# A minibinder for the P/Homo B domain of rat PCSK5

An exposed β-strand poses a mixed chemical problem: its backbone needs precisely placed hydrogen-bond partners, while the surrounding side chains offer nonpolar surface interrupted by charge. The target here, the P/Homo B domain of rat proprotein convertase subtilisin/kexin type 5 (PCSK5), presents such a site.

Target sequence: TVPQQHVCVESTDRQIKTIRPNSAVRSIYKASGCSDNPNHHVNYLEHVVVRITITHPRRGDLAIYLTSPSGTRSQLLANRLFDHSMEGFKNWEFMTIHCWGERAAGDWVLEVYDTPSQLRNFKTPGKLKEWSLVLYGTSVQ

Starting binder, 77 residues: MSLEELKKIVDSFEIEELAEGDYRITVTIRGKTYEFYAQIIGEQIVLQTKRPSPLLPAIYALFPEEYRRFLRRLRRQ

This is the structural model for those sequences.
Amino acid sequence: TVPQQHVCVESTDRQIKTIRPNSAVRSIYKASGCSDNPNHHVNYLEHVVVRITITHPRRGDLAIYLTSPSGTRSQLLANRLFDHSMEGFKNWEFMTIHCWGERAAGDWVLEVYDTPSQLRNFKTPGKLKEWSLVLYGTSVQ
Amino acid sequence: MSLEELKKIVDSFEIEELAEGDYRITVTIRGKTYEFYAQIIGEQIVLQTKRPSPLLPAIYALFPEEYRRFLRRLRRQ
Repeated sequence: TVPQQHVCVESTDRQIKTIRPNSAVRSIYKASGCSDNPNHHVNYLEHVVVRITITHPRRGDLAIYLTSPSGTRSQLLANRLFDHSMEGFKNWEFMTIHCWGERAAGDWVLEVYDTPSQLRNFKTPGKLKEWSLVLYGTSVQ
Repeated sequence: MSLEELKKIVDSFEIEELAEGDYRITVTIRGKTYEFYAQIIGEQIVLQTKRPSPLLPAIYALFPEEYRRFLRRLRRQ
């Protein structure tokens, strides 16, 4: 039989971090995989989704990476030269399957890089306002 | 949501290349249109959406060619 897929949503504390041009910010969240909720407990990963809210003067200058507790580093967003939006990301979701089969619990590290392109008008810093993990997987192997 | 369940309700599905390795995906379900974005980044496919969506994990199943390409690239490490 195939184990039932669970969905675990874990939200970080709202510790706003400034994203300066030509720099990166790191935010660490220690996840349990909803271990205290049997109907939502994810012990073994399948899909991993990150919900992210960022304000930034040029969305295309951003790149985003996620590192799982097992050390698997996935790029969730590459720079987009023609994305000139000043609206940032408002609760956007980014998904990877690169962590399939890994354990969910432990430290997750989000990194946001700001690499100003030649098309950037303003060097105003952005802000990483919050992020959440939406973990898909099973409680048993 | 399983692939079989998703296929029952999808009216149309369209992929548009925006730039090399960068795609817009339009899915119509019961007359309502949803947009997703995909980037091919090294050896993986990353799906993105402007709004939280329970469809996001199932989208790989709608793009078997992209999923197979991702797997081939993963094996060529």

Every structure and verdict here comes from computation, with no measured affinity behind it.

In the starting model, the binder's fourth strand pairs with the backbone of target Glu93 and Met95. Its second helix covers target Met95 and neighbouring residues, and binder Asp22 forms a salt bridge with target Arg80. Each step is compared with the reference, the best design so far. Residues belong to the binder unless marked as the target's.

## The third and fourth strands

Step 1 puts valine in place of Thr33, a third-strand residue with no lasting target contact. The substitution is predicted to be harmless but brings no gain, so the reference stands. Valine also stays clear of the target, which probably explains the indifference despite some rearranged contacts elsewhere.

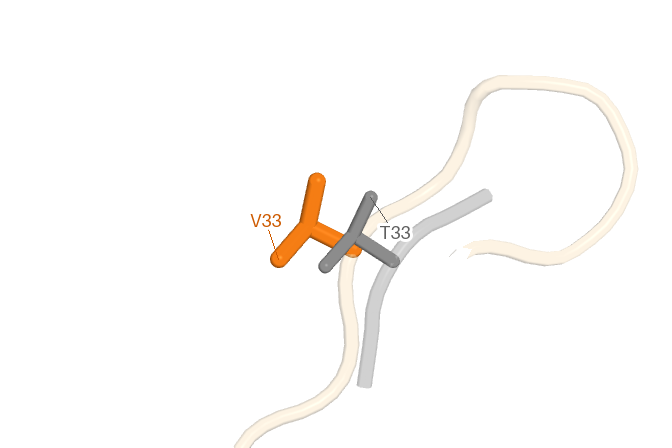
Valine (orange) in place of Thr33 (gray), with target residues, blue in other close-ups, too distant to be drawn. Dashes in these pictures mark polar contacts in a single prediction; only those that persist from model to model count as bonds in the text.

Step 2 tries glutamine in place of Val46, which rests against target Leu76 from the fourth strand. This is predicted to be harmless, leaving the design about level, and is not kept. Glutamine retains the contact and adds hydrogen bonds to the backbone of target Leu76 and Met95. These may only repay the cost of stripping water from its amide.

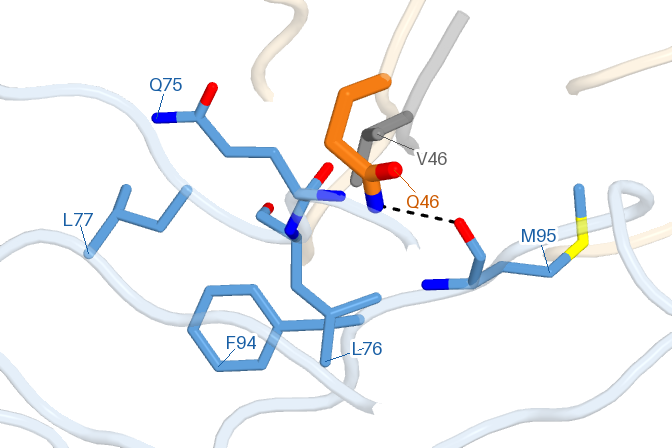
Glutamine in place of Val46, with target Leu76, Phe94 and Met95.

Step 3 combines glutamate in place of Tyr37, which grazes target Arg80, with asparagine in place of Gln44, which hydrogen-bonds to target His98. The pair is predicted to be very harmful and is dropped. No reliable bound arrangement emerges. Losing an aromatic ring on the third strand or shortening a polar side chain on the fourth could be responsible.

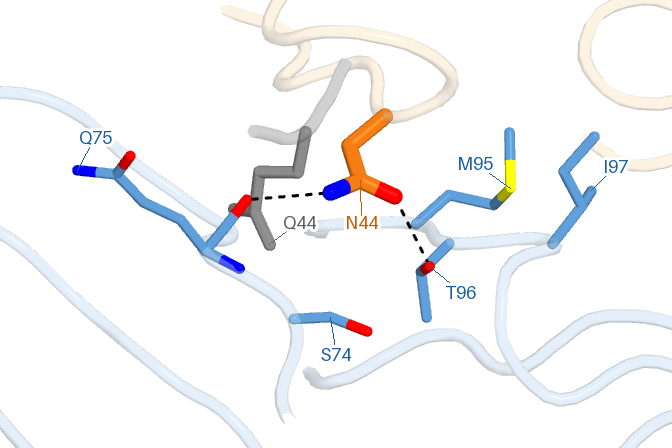
Asparagine in place of Gln44, with the old binder overlaid on the new pose near target Gln75, Met95 and Ile97.

## The loop and the start of the second helix

Step 4 introduces glutamate in place of Pro52 and valine in place of Pro57. The loop proline touches target Arg51, Asn91 and Glu93, and the helix proline meets target His47, Met95 and Tyr136. Together the substitutions are predicted to be harmful, and neither is retained. The binder shifts: Glu52 makes only a backbone hydrogen bond to target Glu93, and Val57 has no stable partner. Either proline may supply both close fit and useful rigidity.

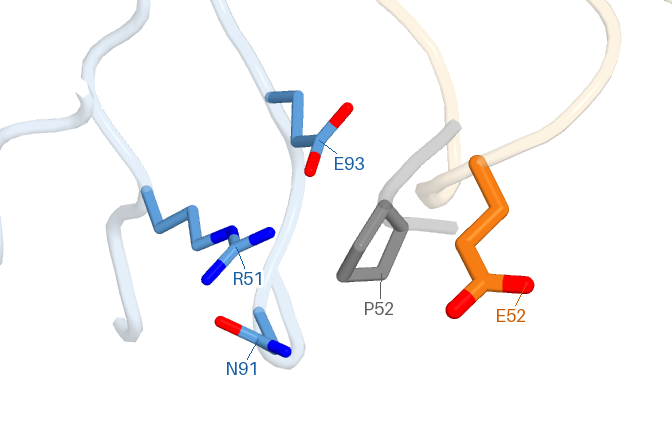
Glutamate in place of Pro52, with target Arg51, Asn91 and Glu93.

Step 5 puts histidine in place of both Lys50, which lies against target Trp92, and Ser53, whose backbone hydrogen-bonds to target Glu93. The result is predicted to be harmful, so the reference is unchanged. His50 still meets the tryptophan, but His53 loses the bond and only brushes the glutamate. A bulkier ring may disturb this loop, though losing lysine's charge could also matter.

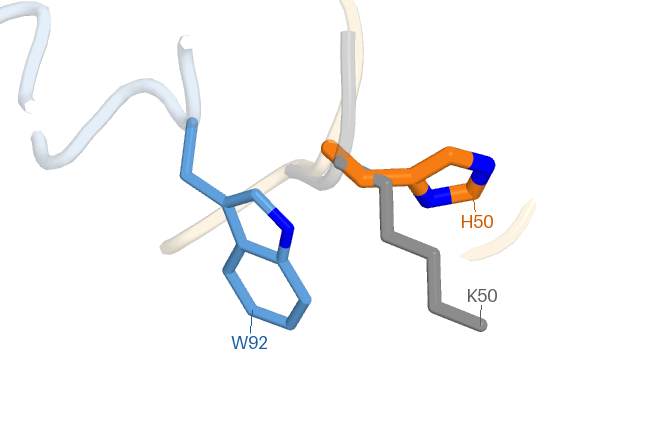
Histidine in place of Lys50, beside target Trp92.

## The ends of the pairing strand

Step 6 tests glutamate in place of Gln44, the hydrogen-bond partner of target His98. It is predicted to be helpful, and this design becomes the reference. Glu44 keeps the bond and also settles against the histidine, while Gln48 gains contact with target Trp92. A carboxylate offers glutamine's reach with a stronger acceptor, which plausibly suits histidine, especially if the ring is protonated.

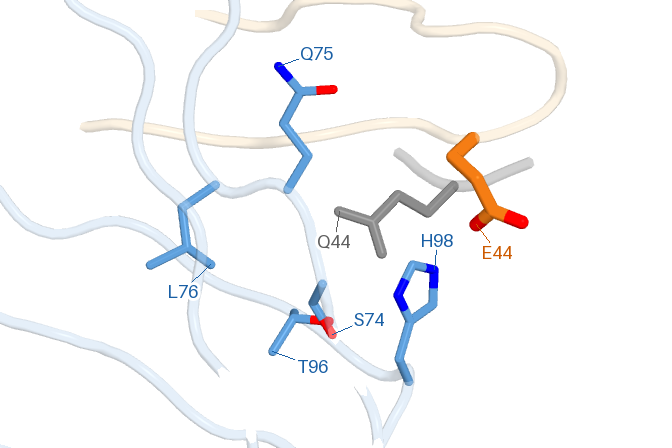
Glutamate in place of Gln44, with target Gln75, Thr96 and His98.

Step 7 pairs glycine in place of Ala19 with serine in place of Thr49. The first-strand alanine skims target Phe82, while the threonine touches target Glu93 and pairs with its backbone. The combination is predicted to be helpful, and both substitutions carry forward. Ser49 keeps only the backbone bond, and Gly19 has no persistent contact. The contacts do not explain the gain, and neither substitution can be credited alone.

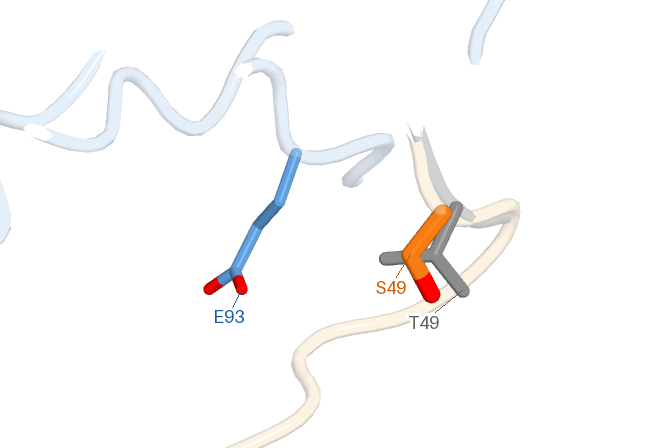
Serine in place of Thr49, beside target Glu93.

## The second helix

Step 8 puts histidine in place of both Tyr60, which covers target Met95 and Ile97, and Tyr67, which has no regular target partner. This is predicted to be harmful and is set aside. His60 keeps both contacts and His67 gains none, so the interface offers no clear explanation.

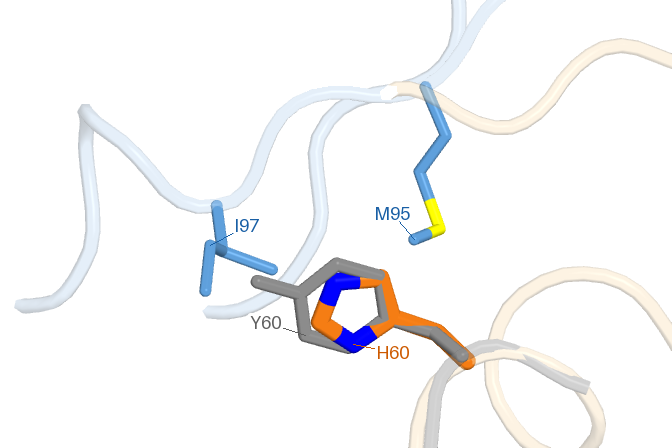
Histidine in place of Tyr60, with target Met95 and Ile97.

Step 9 uses arginine in place of Tyr34, a third-strand residue outside the interface, along with histidine in place of Tyr60 over target Met95 and Ile97. The pair is predicted to be harmful, and the reference holds. Arg34 does not engage the target, and His60 preserves the tyrosine's contacts. The cost might lie within the binder's own fold.

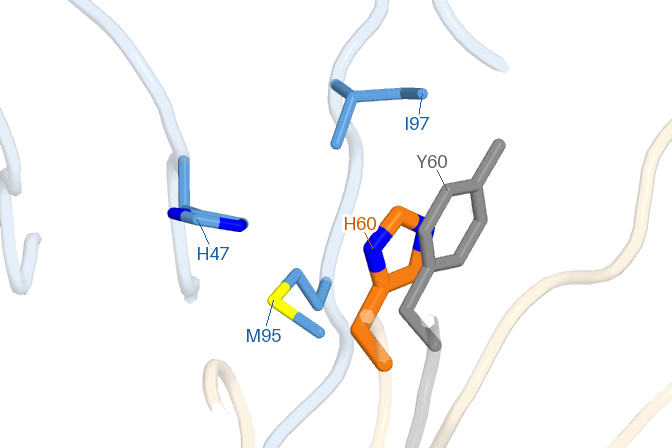
Histidine in place of Tyr60, with target His47, Met95 and Ile97.

Step 10 isolates histidine in place of Tyr60, the ring lying on target Met95 and Ile97. Alone it is predicted to be harmless, with no advantage that would change the reference. Histidine reaches the same partners, suggesting that a smaller ring suffices. The losses in steps 8 and 9 therefore probably involve replacing Tyr67 and Tyr34, either in itself or in combination with His60.

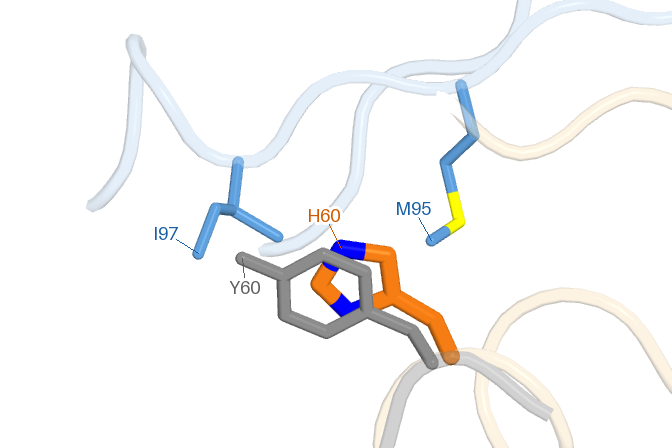
Histidine in place of Tyr60, beside target Met95 and Ile97.

## The central strand pairing and its flanks

Step 11 brings phenylalanine in place of Leu6, off the interface in the first helix, and alanine in place of Leu47, which pairs with the backbone of target Met95. Predicted to be slightly helpful, both enter the reference. Ala47 keeps the backbone bond, and Phe6 remains off the interface. Val46 now touches target Phe94, while Gln48 hydrogen-bonds to target Trp92 instead of target Leu76 and Arg80. Either substitution might subtly reseat the strand.

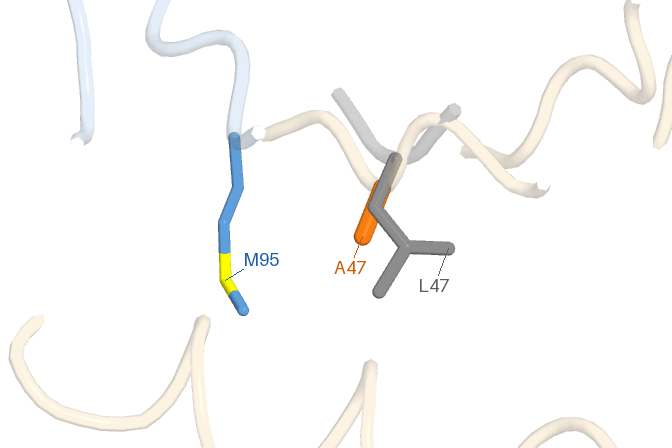
Alanine in place of Leu47, beside target Met95.

Step 12 tries phenylalanine in place of Ser49, the backbone partner of target Glu93, and serine in place of Pro57, which sits among target His47, Met95 and Tyr136. The change is predicted to be severely harmful and is discarded. The binder can no longer be placed with confidence. Phenylalanine may crowd the paired strands, or serine may poorly replace proline's nonpolar ring.

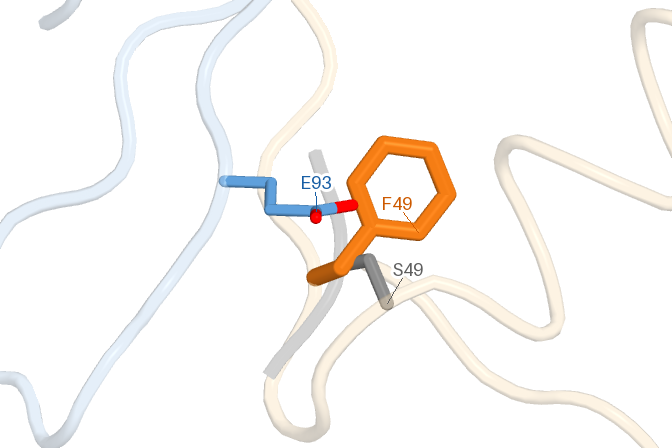
Phenylalanine in place of Ser49, beside target Glu93.

Step 13 makes a single substitution, glutamate in place of Lys50, the loop residue against target Trp92. It is predicted to be very harmful, so lysine stays. Glu50 still touches the tryptophan, but Gln48 returns to its earlier hydrogen-bond partners. Charge is a likely cause: a cation suits an aromatic face, whereas a carboxylate does not and may also repel target Glu93. The loss with mostly neutral histidine in step 5 is consistent with this reading.

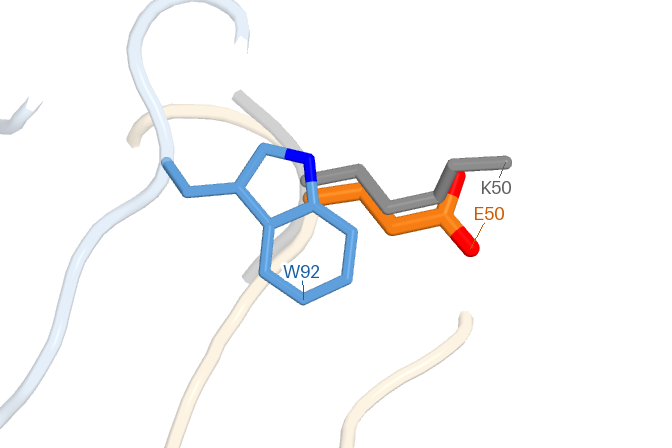
Glutamate in place of Lys50, beside target Trp92.

Step 14 sets tyrosine in place of Gln39 and lysine in place of Ser53. The third-strand glutamine touches target Ala78 and Arg80 and hydrogen-bonds to that alanine's backbone, while the serine's backbone bonds to target Glu93. This pair is predicted to be strongly harmful and is not adopted. With no trustworthy model of the complex, crowding by either larger side chain is only a possible explanation.

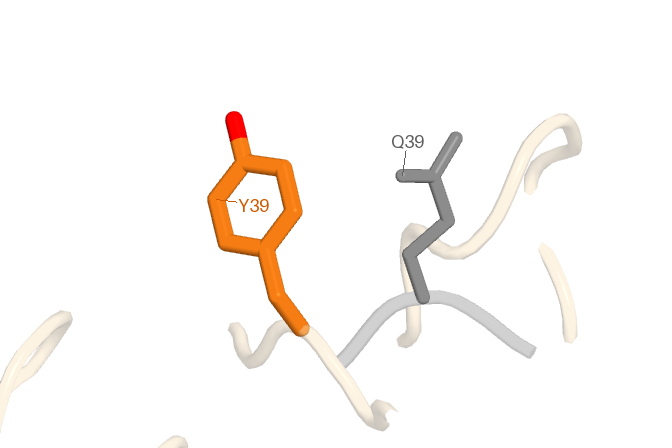
Tyrosine in place of Gln39, with the old binder overlaid on the new pose and no target residue near enough to draw.

Step 15 combines histidine in place of Tyr60, over target Met95 and Ile97, with lysine in place of Leu74, a second-helix residue without sustained target contact. The pair is predicted to be slightly helpful and gives the new reference. His60 keeps both partners and Lys74 acquires none, so the contacts leave the gain unexplained. Lysine may suit solvent better, but it is never tested alone, and the reference has changed since step 10.

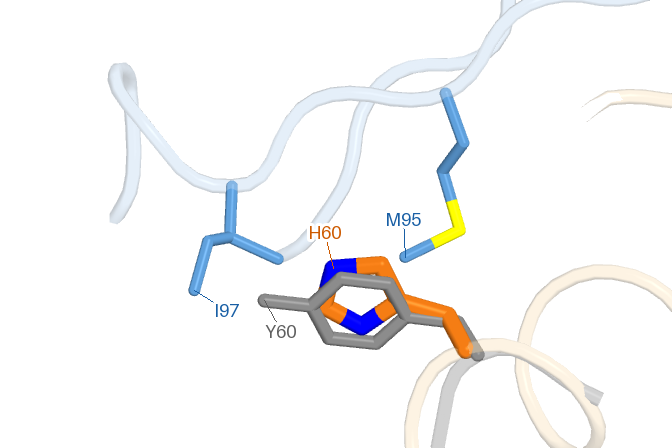
Histidine in place of Tyr60, next to target Met95 and Ile97.

## The interface as a whole

The best design comes from step 15 and is predicted to be far better than the start, with a confidently modelled interface. It carries the new residues Phe6, Gly19, Glu44, Ala47, Ser49, His60 and Lys74.

Final sequence: MSLEEFKKIVDSFEIEELGEGDYRITVTIRGKTYEFYAQIIGEEIVAQSKRPSPLLPAIHALFPEEYRRFLRRKRRQ

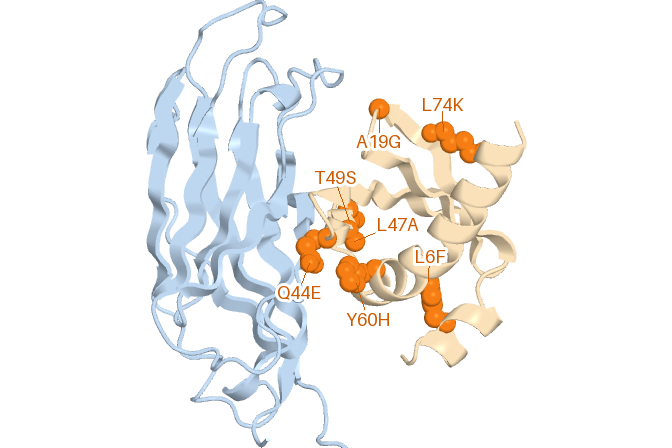
The final complex, with the target pale blue, the binder pale orange and side chains that differ from the start as orange spheres.

The predictions favor a binder strand paired with target Met95 and Glu93 through positions 47 and 49, where small side chains suffice. The clearest side-chain preferences, each isolated by a single substitution, are glutamate over glutamine at 44, facing target His98, and lysine over glutamate at 50, against target Trp92. Position 46 accepts valine or glutamine, and position 60 accepts tyrosine or histidine over target Met95 and Ile97. Asp22, Ile41, Gln48 and Leu56 also carry the modelled interface, but no alternatives are tested.

On the weaker evidence of paired substitutions, the predictions favor keeping Pro52, Ser53 and Pro57 for a compact loop and helix, Gln39 for the backbone of target Ala78, and the tyrosines at 34, 37 and 67. They argue against negative charge at 50 and, more tentatively, against bulky side chains at 39, 49 and 53.